# A minibinder against an Amycolatopsis RidA family protein

The target was a RidA family protein from Amycolatopsis.

Target sequence: MTAFLTDDPAAADRFGLSGAAIAGGYVFAGGMALDMDTFGRLPGTDTVAAETRVVLDQIRDVVEGASGAPSGVLKATCYVSAAEHIPEMLAAFDEYFAGGPLPIRSVAVVGIAGACRVEIDVIATAGAN

Starting binder sequence: MDRVKFFILRDDESVSAKVRFSSEELAERLFEALEKYVDENFGGLGGLVSITLSENNGLFFIEVSFKREARSYAYEAFRRAKLLVRELLSQ

Structure prediction before any mutation:
């Protein structure tokens, strides 16, 4: 069974994309602190650390919507817009997942949409019905 | 304060609205209100509409689902679900 989930139906309709996909007992989700009206960053993202927490909160919401949990995140692919952002992003990431097993993690330096500095994709376990 | 969140979920058989609560009491109250609303407005659809209450990882979920054949009714129901959530939170 494959399903698609969004916590922002208006944005999903406008941009033709989903917040998460659910298949085979897994959730595939991503986050980016993009303001879709300005193509800048969302409020509360002045620092790379703050931006990372906003991104991870977006991911947590859709993972929980898929009946998963943050502790069920298995793999995170992290993108940063510049190499100097890596230490601050990783510190915020580690703090976010403190107290549990850390996901498998990859980091890449790439161009990111808008004024965003951080984008993260995850694979997590989904909950059973 | 409750961590309420509203989702739309779609698969190849159905479209659903799903509401997450941290409070079992609020979830049960939404379930009762939605069940009444669904019975009153969509009772003729029979098994083409369903509503469930579930728990996972200490969070509570209400899901109202319309089979693909009945999805033209779904978005009005989802709008109603959103309004009922607002009413519950204002109490």

All structures and binding outcomes here were computed predictions, and none was measured in an experiment.

## The binder's first strand and its surroundings

The first variant carried N56L in the binder's third strand, where asparagine lay against target S67 and hydrogen-bonded to its backbone. Predicted binding was essentially unchanged, and the starting design remained the incumbent. Leucine touched target S67 and G127, so added nonpolar contact may have offset the lost hydrogen bond.

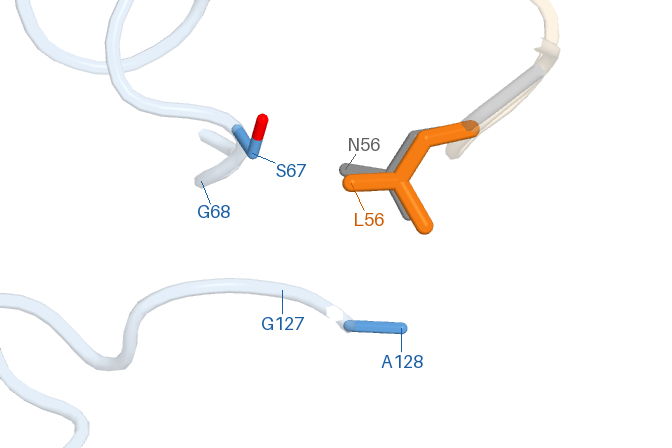
Binder mutation N56L beside target S67 and G127, with the old side chain gray, the new one orange and target residues blue. In every panel, a dashed line is a polar contact in that particular model; the text goes by what most predictions agree on, which may be fewer bonds.

R10Y altered the binder's first strand, where arginine made a backbone hydrogen bond with target F4. This variant was predicted to bind better and became the incumbent. Tyrosine kept the bond and laid its ring against F4, while binder Y75 and F78 gained contact with target P9. The added nonpolar contact probably outweighed a lost salt bridge between binder R3 and target E64.

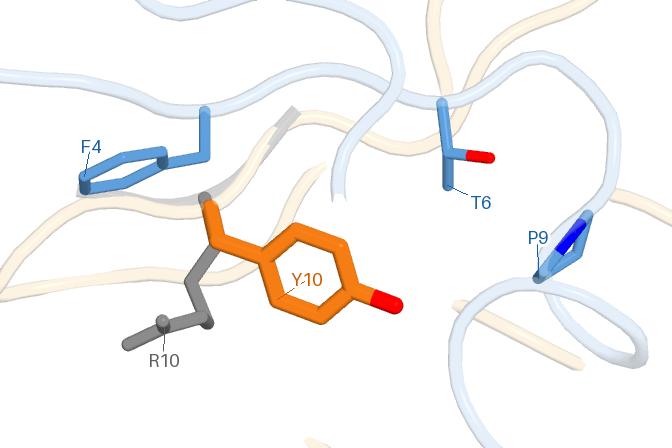
R10Y with target F4, T6 and P9.

The next variant combined F7M, L9W, D11W and K18R. Binder F7 had touched target L5, T6, D7, D61 and G65; L9 had met target L5; D11 had met target M1 and A3; and K18 had hydrogen-bonded to the backbone of target G65. It was a far poorer predicted binder and was discarded. No reliable complex emerged, so the loss could not be traced to any one mutation.

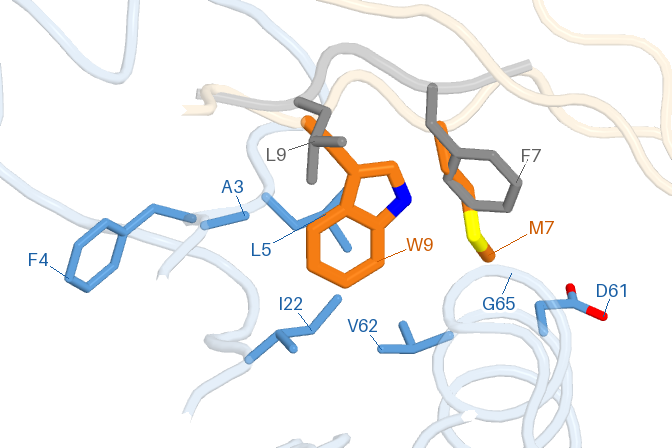
L9W and F7M near target L5, I22, D61 and G65.

I8M replaced a first-strand isoleucine that paired with the backbone of target T6 and touched target P9. The mutation was predicted to be helpful and was carried forward. Methionine preserved both interactions; binder R3 regained its bridge to target E64, while Y10 lost its ring contact with target F4. An unbranched, flexible chain may have fitted P9 more comfortably, although the contacts did not establish this.

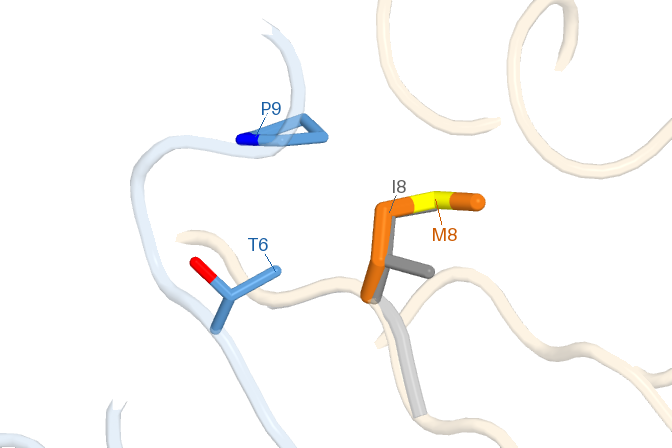
I8M beside target T6 and P9.

## The margins of the interface

F78W enlarged an aromatic residue in the binder's second helix that rested against target P9. The variant was neither superior nor inferior by the score, and the incumbent stood. Tryptophan also met P9 and found no new partner, suggesting that phenylalanine already covered the available surface.

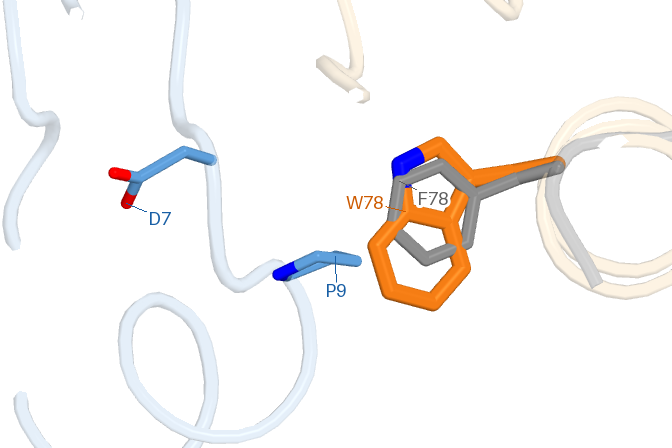
F78W near target D7 and P9.

N56V again replaced the binder asparagine that hydrogen-bonded to the backbone of target S67. It was predicted to be harmless but brought no gain, and was not retained. Valine simply rested against S67. As with leucine, the hydrogen bond appeared dispensable.

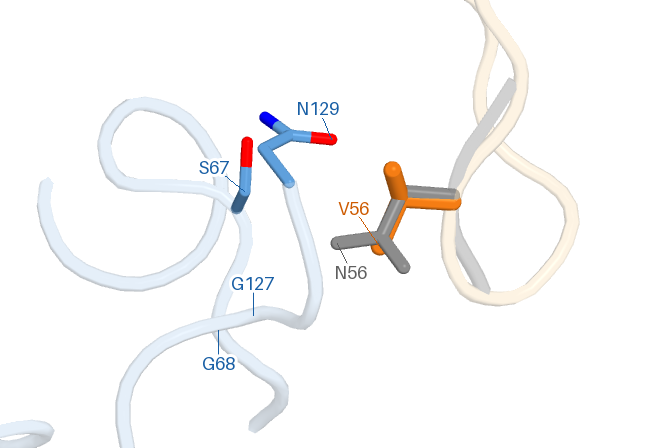
N56V near target S67, G68 and G127.

K5R exchanged a first-strand lysine that touched target D7 and D61 and formed a salt bridge with D7. The variant was expected to bind about as well as the incumbent, which stayed. Arginine bridged to D61 instead, so one favorable charge pair had apparently been traded for another.

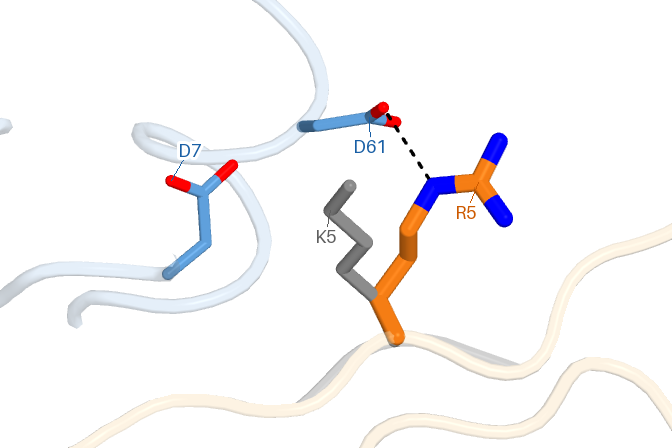
K5R with target D7 and D61.

D11E, N56V and L59N came together. Binder D11 had touched target A3, N56 had bonded to the backbone of target S67, and L59, in the fourth strand, had lain against target E64. Expected to be a stronger binder, this variant became the incumbent. V56 met target S67 and G127, whereas E11 and N59 only grazed the target. Binder R3 gained a bridge to target D61 and Y10 returned to target F4, though several polar contacts disappeared. The interface may have settled more favorably overall, but no single mutation could be credited.

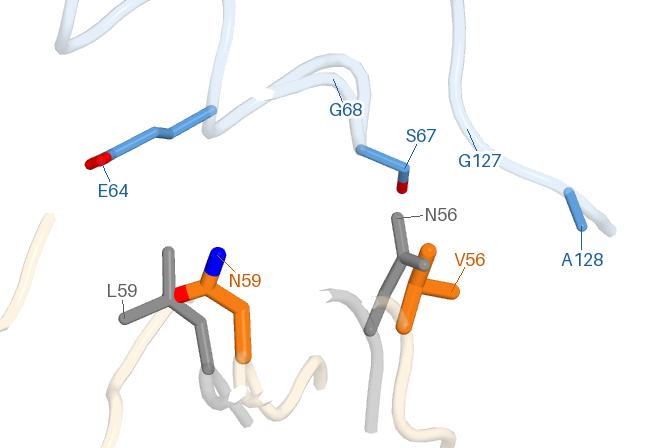
N56V and L59N near target E64, S67, G68 and G127.

## The target's helix and adjoining strand

Another variant carried R3H, M8I and K18R. Binder R3, in a loop, had bridged to target D61 and E64 despite lying near the like-charged R60. M8 had engaged target T6 and P9, and K18 the backbone of target G65. The combination was predicted to bind much worse and was dropped. I8 and R18 kept their predecessors' contacts, but H3 made no lasting contact. Histidine is shorter and usually uncharged, so the lost salt bridges were a plausible cause, alongside the reversal of the earlier gain at position 8.

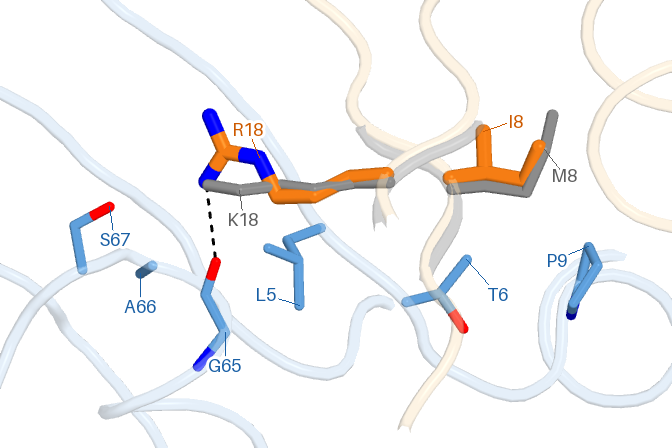
M8I and K18R near target T6, P9 and G65.

F7L changed the binder phenylalanine that spanned target L5, T6 and D7 on one side and the helical D61, V62 and G65 on the other. The mutation was predicted to be severely harmful, and F7 stayed. The complex could no longer be placed with confidence. Glycine leaves room on a helix surface for a broad, flat ring, and leucine probably could not fill that space.

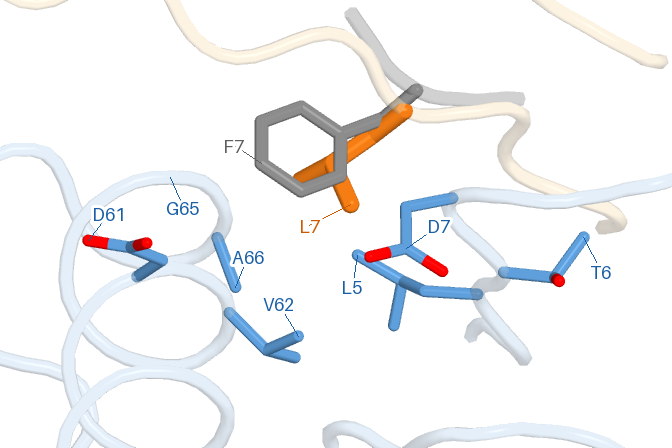
F7L among target L5, D7, D61, V62 and G65.

L9Y, Y10R and R20N were then combined. Binder L9 had touched target L5, Y10 had engaged target F4 through backbone and ring, and R20, in the second strand, had bridged to target E64. The variant was far inferior by the score and was set aside. With no dependable binding geometry, the cause remained open: crowding at position 9, loss of the ring and loss of the charge were all candidates.

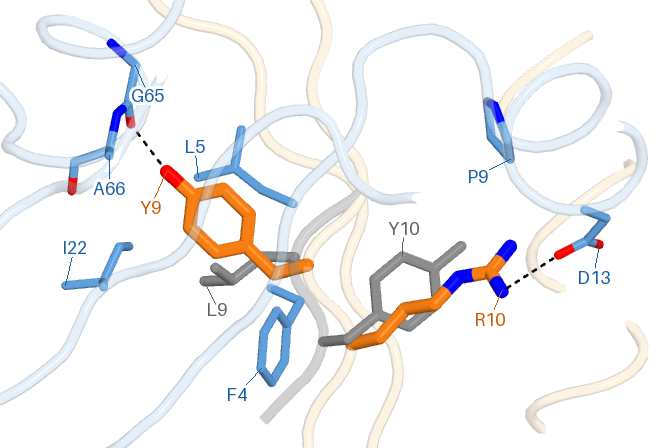
L9Y and Y10R near target F4, L5 and I22.

The following variant carried L9I, E11Y and N59K. Binder L9 had met target L5, while E11 had brushed target T2 and A3, and N59 target E64 and G68. It was a poorer predicted binder, leaving the incumbent in place. I9 still met L5 and Y11 reached target M1 and A3, but K59 only grazed E64. Binder R20 took over the bridge to target D61 from R3, and F7 lost target T6. Added contact at the edge may have come at the expense of the central fit.

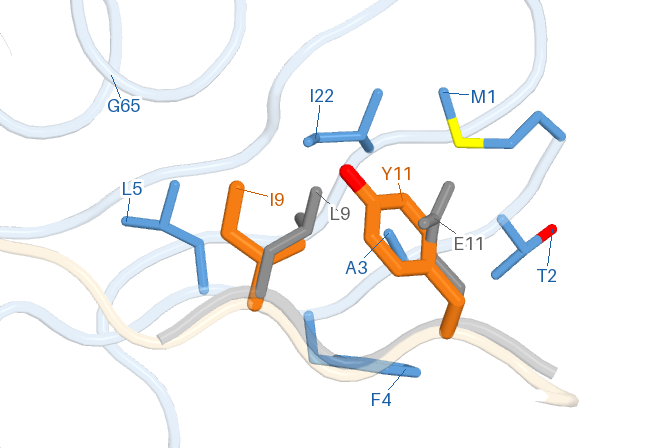
L9I and E11Y near target M1, A3 and L5.

K18I replaced the second-strand lysine that hydrogen-bonded to the backbone of target G65. The result was expected to be a much weaker binder and was rejected. Isoleucine made no persistent contact, and binder R3, V56 and F61 each lost an interaction. Backbone carbonyls near the end of a helix welcome a positively charged hydrogen-bond donor, which probably explained why a short hydrocarbon chain was a poor substitute.

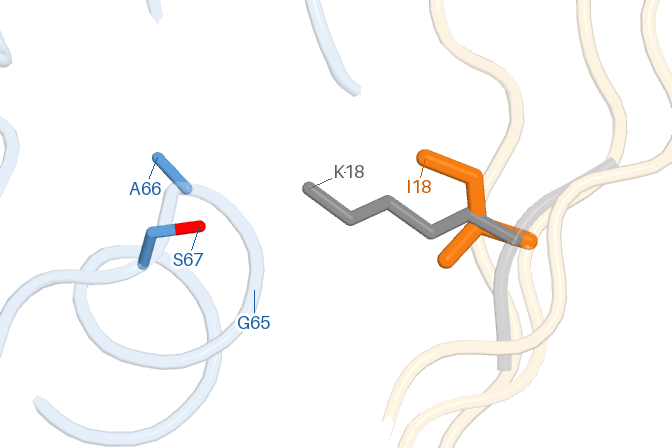
K18I near target G65, A66 and S67.

## Around target P9 and D61

R3Q, F6M, F7W and F78N formed the next variant. Binder R3 had bridged to target D61 and E64, F6 had skimmed target T6 and D7, F7 had spanned the target's strand and helix, and F78 had covered target P9. Predicted binding was far worse, and the incumbent remained. Q3 disengaged, M6 only brushed D7, W7 lost target D61 and V62, and N78 scarcely reached P9. Lost charge pairing and poorer nonpolar fit could both have contributed.

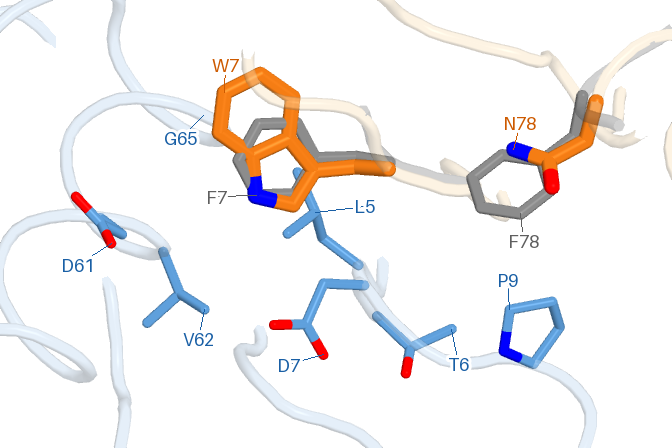
F7W and F78N near target L5, P9, D61 and G65.

M8L, E11S, D12N and Y75V were introduced together. Binder M8 had engaged target T6 and P9, Y75 had also touched P9, E11 had grazed target T2 and A3, and D12 had grazed T2. This variant was far inferior by the score and was not kept. L8 retained methionine's contacts, S11 met A3 and N12 still brushed T2, but V75 no longer held contact with the target. Uncovering P9 was a plausible cause, though it was not tested separately.

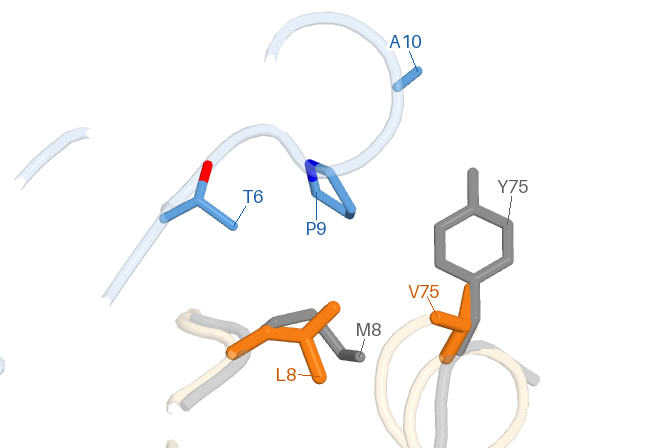
M8L and Y75V near target T6, P9 and A10.

K5R and K18R were joined by F31Y and R71K. Binder K5 had bridged to target D61 and K18 had bonded to the backbone of target G65, while the helical F31 and R71 had made no stable target contact. The variant was predicted to bind better and became the incumbent. R5 bridged to both target D7 and D61, R18 preserved the G65 bond, and Y31 and K71 stayed out of contact. Binder N59 also gained contact with target E64 and a hydrogen bond to the backbone of G68. The richer polar network may have helped, but K5R alone had been neutral earlier, and no mutation could claim the gain.

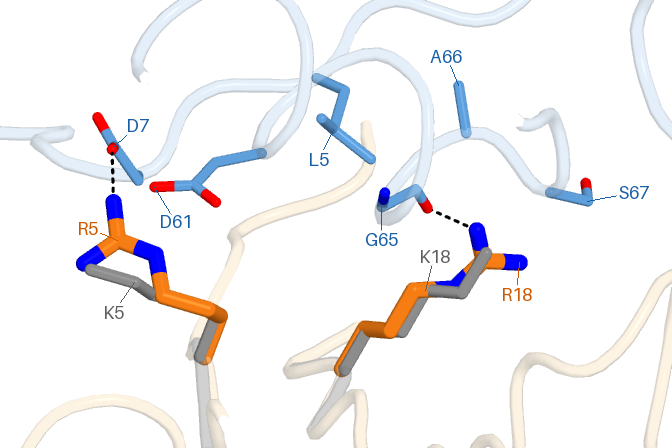
K18R and K5R near target D7, D61 and G65.

## The whole interface

That last variant was the best overall, a far better predicted binder than the starting design, with a confidently modelled interface. It carried K5R, I8M, R10Y, D11E, K18R, F31Y, N56V, L59N and R71K.

Final binder sequence: MDRVRFFMLYEDESVSARVRFSSEELAERLYEALEKYVDENFGGLGGLVSITLSEVNGNFFIEVSFKREAKSYAYEAFRRAKLLVRELLSQ

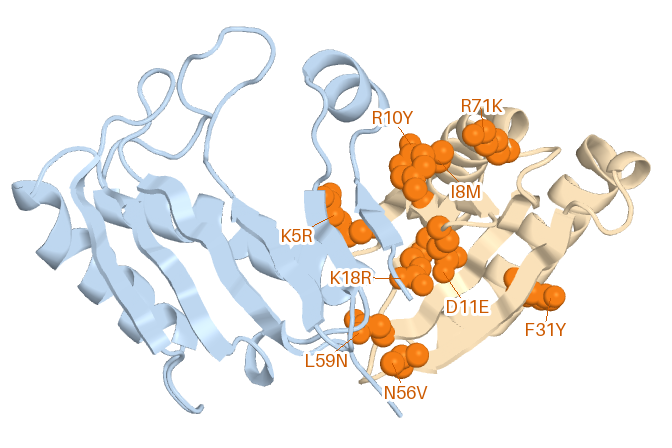
The final complex, with the target pale blue, the binder pale orange and side chains that differ from the start as orange spheres.

The predictions favored a binder strand paired with the backbone of target F4 and T6, carrying phenylalanine at position 7, methionine at 8 and tyrosine at 10. Leucine at 9 lay against target L5 and aromatic residues at 75 and 78 covered target P9, although the case for keeping these came from combined mutations.

Around this center, the predictions favored a long, positively charged donor at binder position 18 for the backbone of target G65. The best design also offered basic side chains at 3, 5 and 20 to the acidic patch of target D7, D61 and E64. Position 56 tolerated asparagine, leucine or valine.

The clearest things to avoid were leucine in place of binder F7 and isoleucine in place of the donor at 18, each predicted to be very harmful alone. Removing the charge at 3 or 20, enlarging position 9 and shrinking the rings over target P9 were also suspect, but only as parts of unfavorable combinations.